User: Which surface of the target does this 90-residue minibinder cover? The target is a bacterial histidine phosphatase family protein.

Target sequence: MNNEKTIIILIRHGETMANRDGIFRGRKDFPLNKNGILQAQQLAEHIAKKFSLDAIYSGPLSRTTETAAPVAEKFNIPLQIEPRLNNISLGSWEGVPYSEIERKYPEQYHLWLTEPEKLRIPDGETLADVRIRSVESVDESVRKHTGQTIALVSHRAVIKPLIAGLIGLPAPYFWKIHIDNAAYCIIYHNLERGFEIYQSNINSYLGQFVVEEGG

Starting binder: MKYEDMTPKQQRQLRLLRREILLRAALAAVMTDEQFEAEVARLNRSPEEKRARIRAAVEEARKSDDAEIRANVERLAAEYFAELDELEAS

Computed backbone of the complex, before any changes:
Amino acid sequence: MNNEKTIIILIRHGETMANRDGIFRGRKDFPLNKNGILQAQQLAEHIAKKFSLDAIYSGPLSRTTETAAPVAEKFNIPLQIEPRLNNISLGSWEGVPYSEIERKYPEQYHLWLTEPEKLRIPDGETLADVRIRSVESVDESVRKHTGQTIALVSHRAVIKPLIAGLIGLPAPYFWKIHIDNAAYCIIYHNLERGFEIYQSNINSYLGQFVVEEGG
Amino acid sequence: MKYEDMTPKQQRQLRLLRREILLRAALAAVMTDEQFEAEVARLNRSPEEKRARIRAAVEEARKSDDAEIRANVERLAAEYFAELDELEAS
Repeated sequence: MNNEKTIIILIRHGETMANRDGIFRGRKDFPLNKNGILQAQQLAEHIAKKFSLDAIYSGPLSRTTETAAPVAEKFNIPLQIEPRLNNISLGSWEGVPYSEIERKYPEQYHLWLTEPEKLRIPDGETLADVRIRSVESVDESVRKHTGQTIALVSHRAVIKPLIAGLIGLPAPYFWKIHIDNAAYCIIYHNLERGFEIYQSNINSYLGQFVVEEGG
Repeated sequence: MKYEDMTPKQQRQLRLLRREILLRAALAAVMTDEQFEAEVARLNRSPEEKRARIRAAVEEARKSDDAEIRANVERLAAEYFAELDELEAS
């Protein structure tokens, strides 16, 4: 029985134009903007100075692979794609500005701002759906990487329900957890304690980042 | 599918993706915001058009006055095209 500590560096992708312009994203593929590219480079330099890294997994969307690639390069390890780290599906809200959703669906937009765990968008996922698949992925990862340090690159709408699932936070949790673009959390795991949030929203190496006020 | 369960060709495709990302990031350093936005809007081109645009962008970056940018682009371009050649030969 291996009771060694596994370290998970849980990273939010860098900035996109959709973050800057207040556009719902879901699985619509917005690439990093120039600031996001700079953030990914700053992240990679920082991680390389602070950690050893045995593996890195990214969701499939460009913004996550583009954030992960500079980190993978620093450690000369493969960039690996983990579909269960893909963003929440938001159905017809994908690519639509926050202001348009507020105008067309004021009650659902209010629910997004207050109790997003209760929100259901036709043809979209719920936060509970995301929690289930992302926790499955992390449980598999700690079994495979016991005693190692790994990085996971994903999205705000995945990281928050994942954290809640790993440490048993009840709803509402979504707006009580914060993580900036290209920032990360450190999560520990061992058999004795299970999962522990060691640090959250580490961003000291970043210059400029958007403050997302509309949700 | 885990990386270690992939075929050698699938693994090469992931290495190529990493090389492409790093090269595009280096090329972004010599683009104006307008040039970058235009480049992003055209990313959904055929593989042949994408490679041609990357070649053209590399040639333009070679004219930069910044020696560090030129060196970085040269190294990353060599790595990208070497990996691309290996993938196409497989």

Advisor: It covers the target's helical face around Thr65, Glu66, Ala69, Pro70 and Glu73, reaching Pro78 and Gln80 on one side and Pro31, Asn33, Lys34 and Ile37 on the other. The binder's first helix lies across the middle, while its N-terminal loop and second helix take the flanks. All structures and binding effects here are computed, not measured.

User: Is R42S tolerated without loss of affinity?

Advisor: Yes, predicted affinity is about unchanged. The binder's Arg42, in helix 2, has no lasting contact with the target, and neither does serine, so the interface seems to have no use for this charge. The starting design remains the parent, the best so far and the basis for the next candidate.

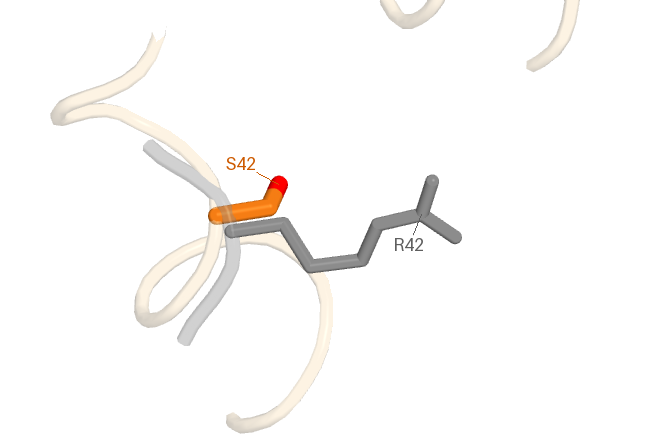
R42S has no target residue near enough to draw; in close-ups the old side chain is gray, the new one orange and target residues blue. Throughout, dashed lines are the polar contacts of just the one model drawn; the text goes by what most predictions agree on, which may be fewer bonds.

User: After I21M, does the binder bind the target more or less avidly?

Advisor: Far less avidly, the prediction suggests. The binder's Ile21, in helix 1, nestles against the target's Thr65, Glu66 and Ala69. With methionine, no reliable binding arrangement emerges. It is also hydrophobic, but longer, unbranched and more flexible, so shape probably matters here.

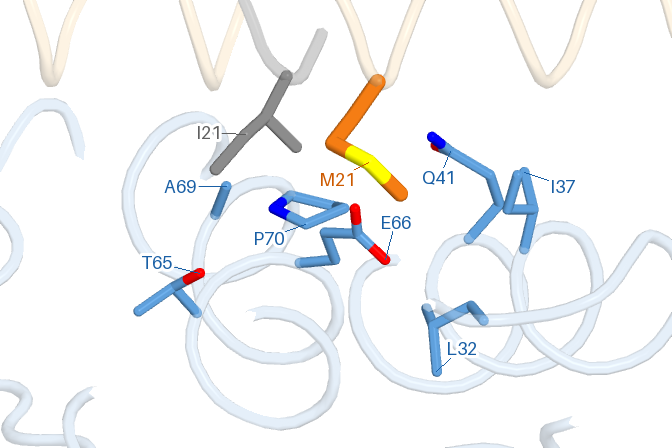
I21M, with target residues including Thr65, Glu66, Ala69 and Pro70.

User: Does K2R weaken binding?

Advisor: No, modelled binding looks unaffected. Lys2, in the binder's N-terminal loop, only grazes the target's Gln80 and Lys144. Arginine rests against Lys144, which also brings positive charges together. The added contact and the repulsion may cancel, and the parent stays.

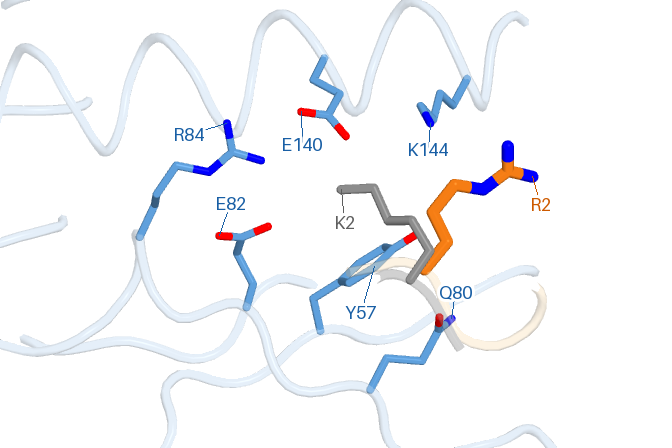
K2R, with target residues including Gln80, Glu82 and Lys144.

User: Tell me what L14F does to affinity for the target.

Advisor: It lowers predicted affinity sharply. The binder's Leu14, in helix 1, just brushes the target's Leu79 and Ile81, and the phenylalanine candidate cannot be placed on the target with confidence. A light contact need not mean spare room: the rigid ring may be too bulky.

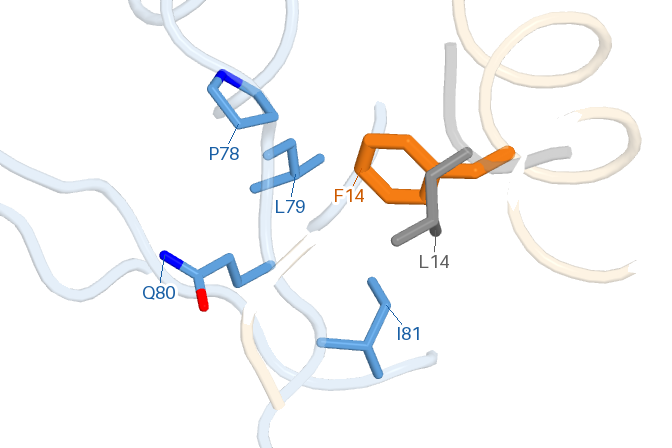
L14F beside the target's Pro78, Leu79, Gln80 and Ile81.

User: Will I21F let the binder engage the target more strongly?

Advisor: No, much less strongly in the model. Isoleucine's fit against the target's Thr65, Glu66 and Ala69 gives way to an uncertain complex. As with methionine, offering a different hydrophobic side chain is not enough, and a flat ring probably sits poorly against this helix.

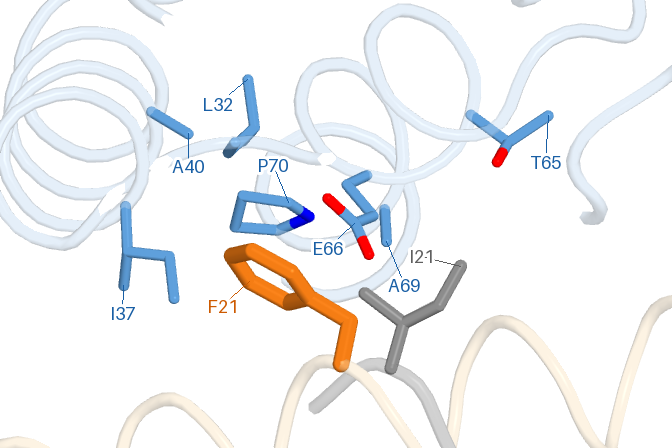
I21F, with target residues including Ile37, Thr65, Glu66 and Ala69.

User: Suppose I21V were present. Would this become a poorer binder of the target?

Advisor: Yes, a far poorer one by prediction, with no dependable docked position. Valine keeps isoleucine's branching and is just one carbon smaller, which may leave a gap by the target's Thr65, Glu66 and Ala69. Since longer, bulkier and shorter replacements all fare badly, the site appears to need isoleucine's particular shape.

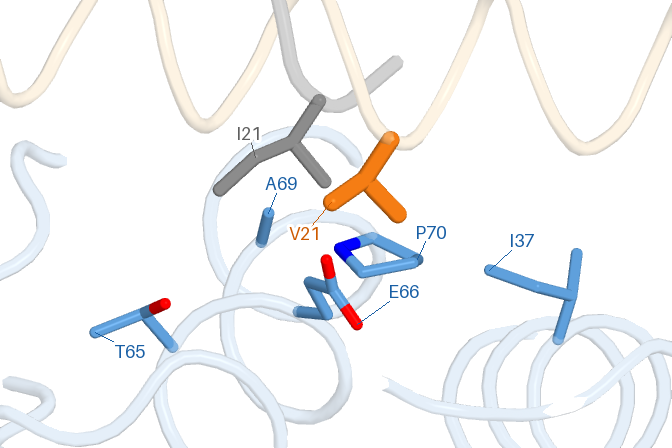
I21V beside the target's Ile37, Thr65, Glu66, Ala69 and Pro70.

User: Is Y3E tolerated without loss of affinity?

Advisor: No, much of the predicted affinity is lost. Tyr3, in the binder's N-terminal loop, lies against the target's Pro78 and Gln80 and forms a backbone hydrogen bond to Gln80. The glutamate candidate finds no convincing placement. Aromatic rings pair well with proline, and a charged, flexible side chain probably cannot supply that surface.

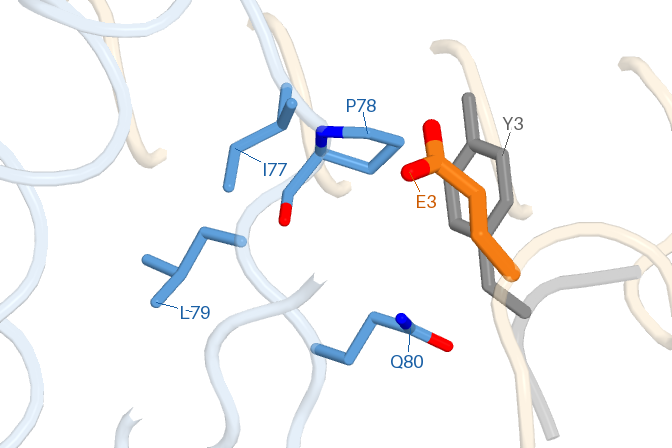
Y3E, laid onto the earlier design's pose, beside the target's Ile77, Pro78, Leu79 and Gln80.

User: After D33Y, is binding more or less avid?

Advisor: Much less avid, according to the model. The binder's Asp33, in helix 2, forms a salt bridge with the target's Lys34, while tyrosine leaves the binding arrangement unresolved. Losing the negative charge could be responsible, but so could adding a large ring, and this swap cannot separate the two.

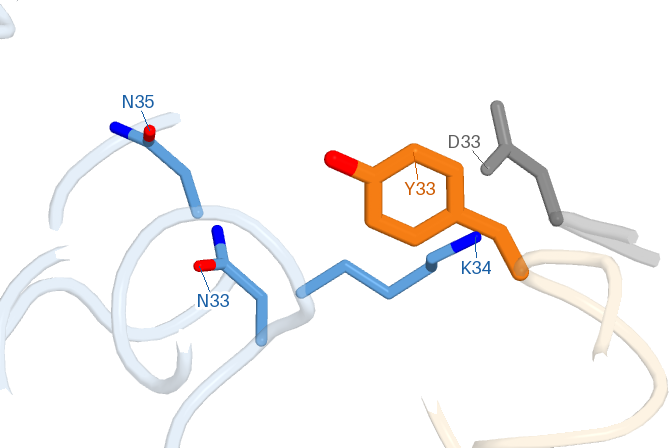
D33Y beside the target's Asn33, Lys34 and Asn35.

User: Does F36L weaken binding?

Advisor: No, computed binding is about the same. The binder's Phe36, in helix 2, leans on the target's Asn33, Lys34 and Ile37. Leucine still meets Asn33 and Lys34 but no longer Ile37, so a smaller hydrophobic group seems sufficient. With no gain, the parent keeps phenylalanine.

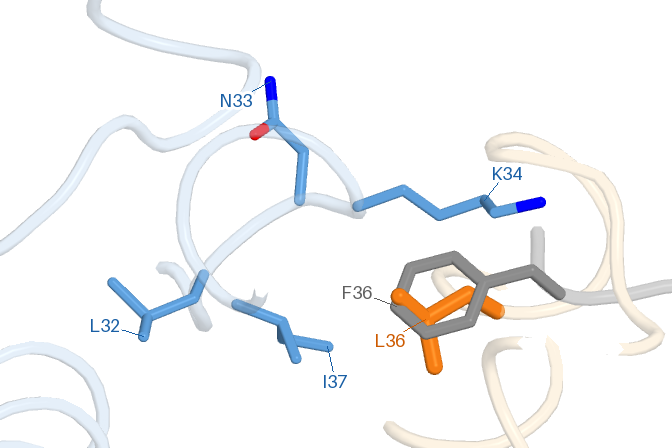
F36L beside the target's Leu32, Asn33, Lys34 and Ile37.

User: What does Y3M do to affinity?

Advisor: It lowers it greatly in the prediction. Tyrosine's contacts with the target's Pro78 and Gln80 are replaced by no trustworthy arrangement at all. Methionine is uncharged, so charge alone cannot account for the losses at this position. Both replacements lack the ring, which may hold the loop in place for its backbone hydrogen bond.

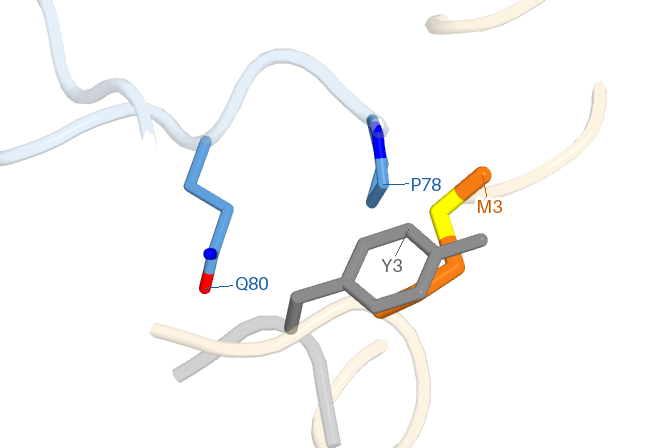
Y3M beside the target's Pro78 and Gln80.

User: Will R18Y let the binder engage the target more strongly?

Advisor: No, it is expected to engage far less strongly. The binder's Arg18, in helix 1, makes a salt bridge with the target's Glu73 and a hydrogen bond to the backbone of Ile77. With tyrosine, the model settles on no clear complex. A stiff ring may be unable to fit where a flexible polar chain reaches these partners.

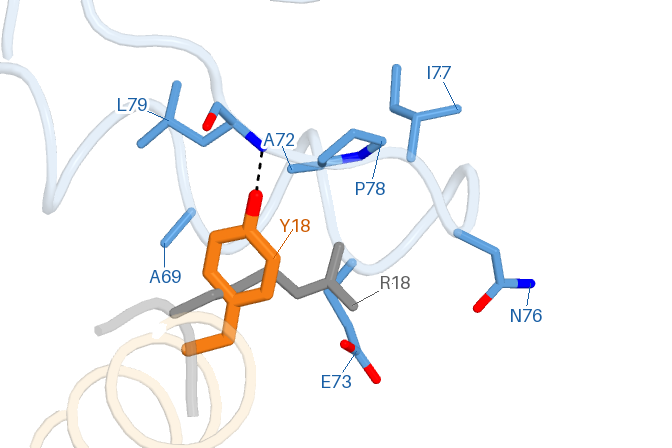
R18Y, with target residues including Ala69, Glu73 and Ile77.

User: Suppose K50R were present. Would the binder be poorer for it?

Advisor: No, it is predicted to be a better binder. Neither lysine nor arginine at this spot in the binder's helix 3 touches the target consistently, so the contacts don't explain the gain. An effect on the binder's own fold is possible but unproven. This candidate becomes the parent.

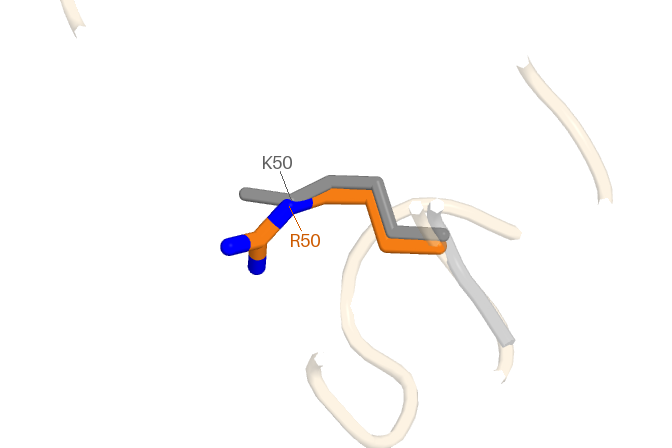
K50R, with no target residue near enough to draw.

User: Is R18Q tolerated without loss of affinity?

Advisor: Yes, and predicted affinity even improves. In the current parent, Arg18 touches the target's Ala69 as well as pairing with Glu73 and bonding to the Ile77 backbone. Glutamine trades all that for a hydrogen bond to Glu73. A positive charge is therefore not required, and the trouble with tyrosine more likely comes from its shape. A compact, flexible polar group may fit more easily, though the contacts alone don't show why it does better. The parent now carries K50R/R18Q.

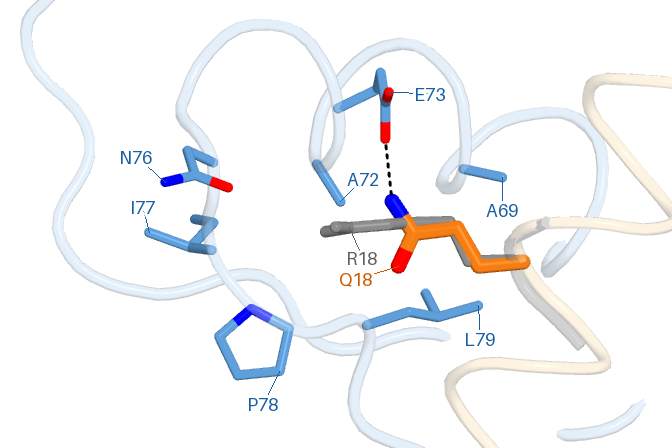
R18Q, with target residues including Ala69, Glu73, Ile77 and Leu79.

User: After R19N, does the binder hold the target more or less avidly?

Advisor: Less avidly, the model suggests. The binder's Arg19, in helix 1, forms a salt bridge with the target's Glu73, whereas the short, neutral asparagine makes no stable contact. Other binder residues adjust: Gln18 hydrogen-bonds to the target's Leu79 backbone instead of Glu73, Leu14 meets the target's Leu79, and Leu22 gains the target's Ala69. These additions apparently do not repay the weakened hold on Glu73, and the parent keeps Arg19.

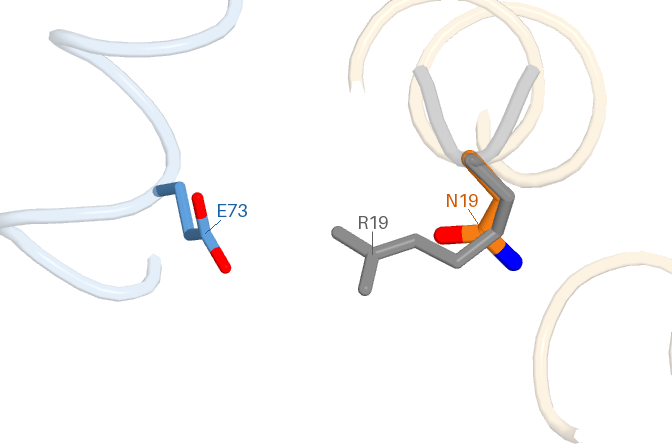
R19N beside the target's Glu73.

User: Does Q11R weaken binding?

Advisor: No, predicted binding looks unaffected. Neither glutamine nor arginine at this position in the binder's helix 1 keeps contact with the target. Elsewhere, the salt bridge from the binder's Arg24 to the target's Glu66 disappears, which hints that it is not essential. The swap is not carried forward.

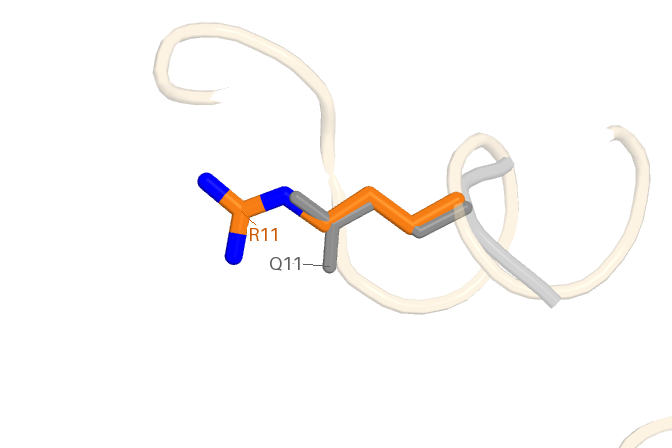
Q11R, with no target residue close enough to appear.

User: Tell me what E37Y does to affinity.

Advisor: It leaves computed affinity about where it is. In the parent, Glu37 of the binder's helix 2 forms a salt bridge with the target's Arg20. Tyrosine instead lies against the target's Met17 and Asn33. Surface contact seems to substitute for the charge pair, and the parent is unchanged.

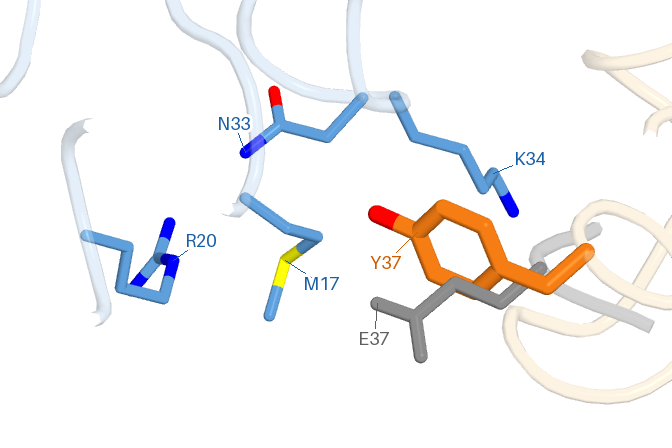
E37Y beside the target's Met17, Arg20, Asn33 and Lys34.

User: Will V40A let the binder engage the target more strongly?

Advisor: No, about as strongly in the prediction. The binder's Val40, in helix 2, touches the target's Pro31, and alanine does too. A methyl group seems enough for this contact, but it offers no advantage, so valine stays.

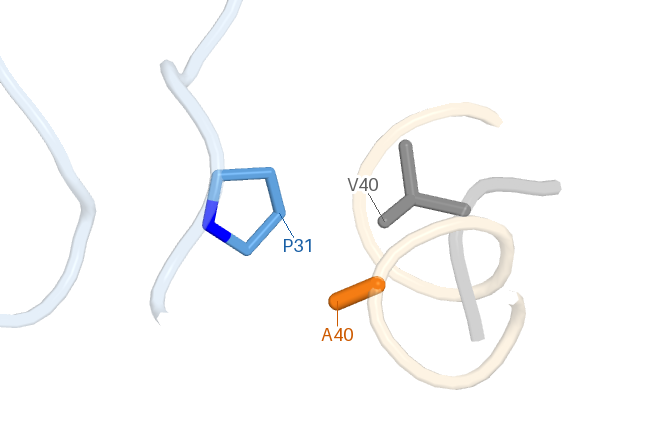
V40A beside the target's Pro31.

User: Which design comes out best overall?

Advisor: The one carrying K50R/R18Q. It is predicted to bind far better than the starting design, with a confidently modelled interface.

Final binder: MKYEDMTPKQQRQLRLLQREILLRAALAAVMTDEQFEAEVARLNRSPEERRARIRAAVEEARKSDDAEIRANVERLAAEYFAELDELEAS

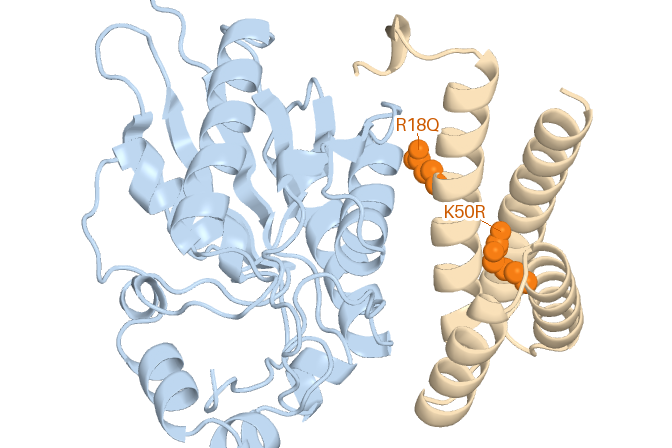
The whole final complex, with the target pale blue, the binder pale orange and the side chains that differ from the start as orange spheres.

User: So what does this target want from a binder?

Advisor: At the center, the predictions favor isoleucine at binder position 21, fitted to the target's Thr65, Glu66 and Ala69. Beside it, the binder's Leu22 covers Pro70 and Glu73, though no swap tests its importance. The target's Glu73 is best served by a neutral hydrogen-bonding glutamine at binder position 18 and a long, positive arginine at 19.

On one flank, they favor the binder's Tyr3 against the target's Pro78 and Gln80, and its Leu14 against Ile81. The other flank is more forgiving: binder position 36 accepts phenylalanine or leucine, 37 glutamate or tyrosine, and 40 valine or alanine. Aspartate is preferred to tyrosine at 33, although its salt bridge to the target's Lys34 is absent from the final model, where the binder's Ala28 and Met31 hold that lysine through backbone hydrogen bonds. Arginine is favored at 50, without any steady target contact.

The predictions argue against reshaping Ile21, removing the ring of Tyr3, trading Arg19 for a short neutral residue, or putting aromatic bulk at binder positions 14, 18 or 33.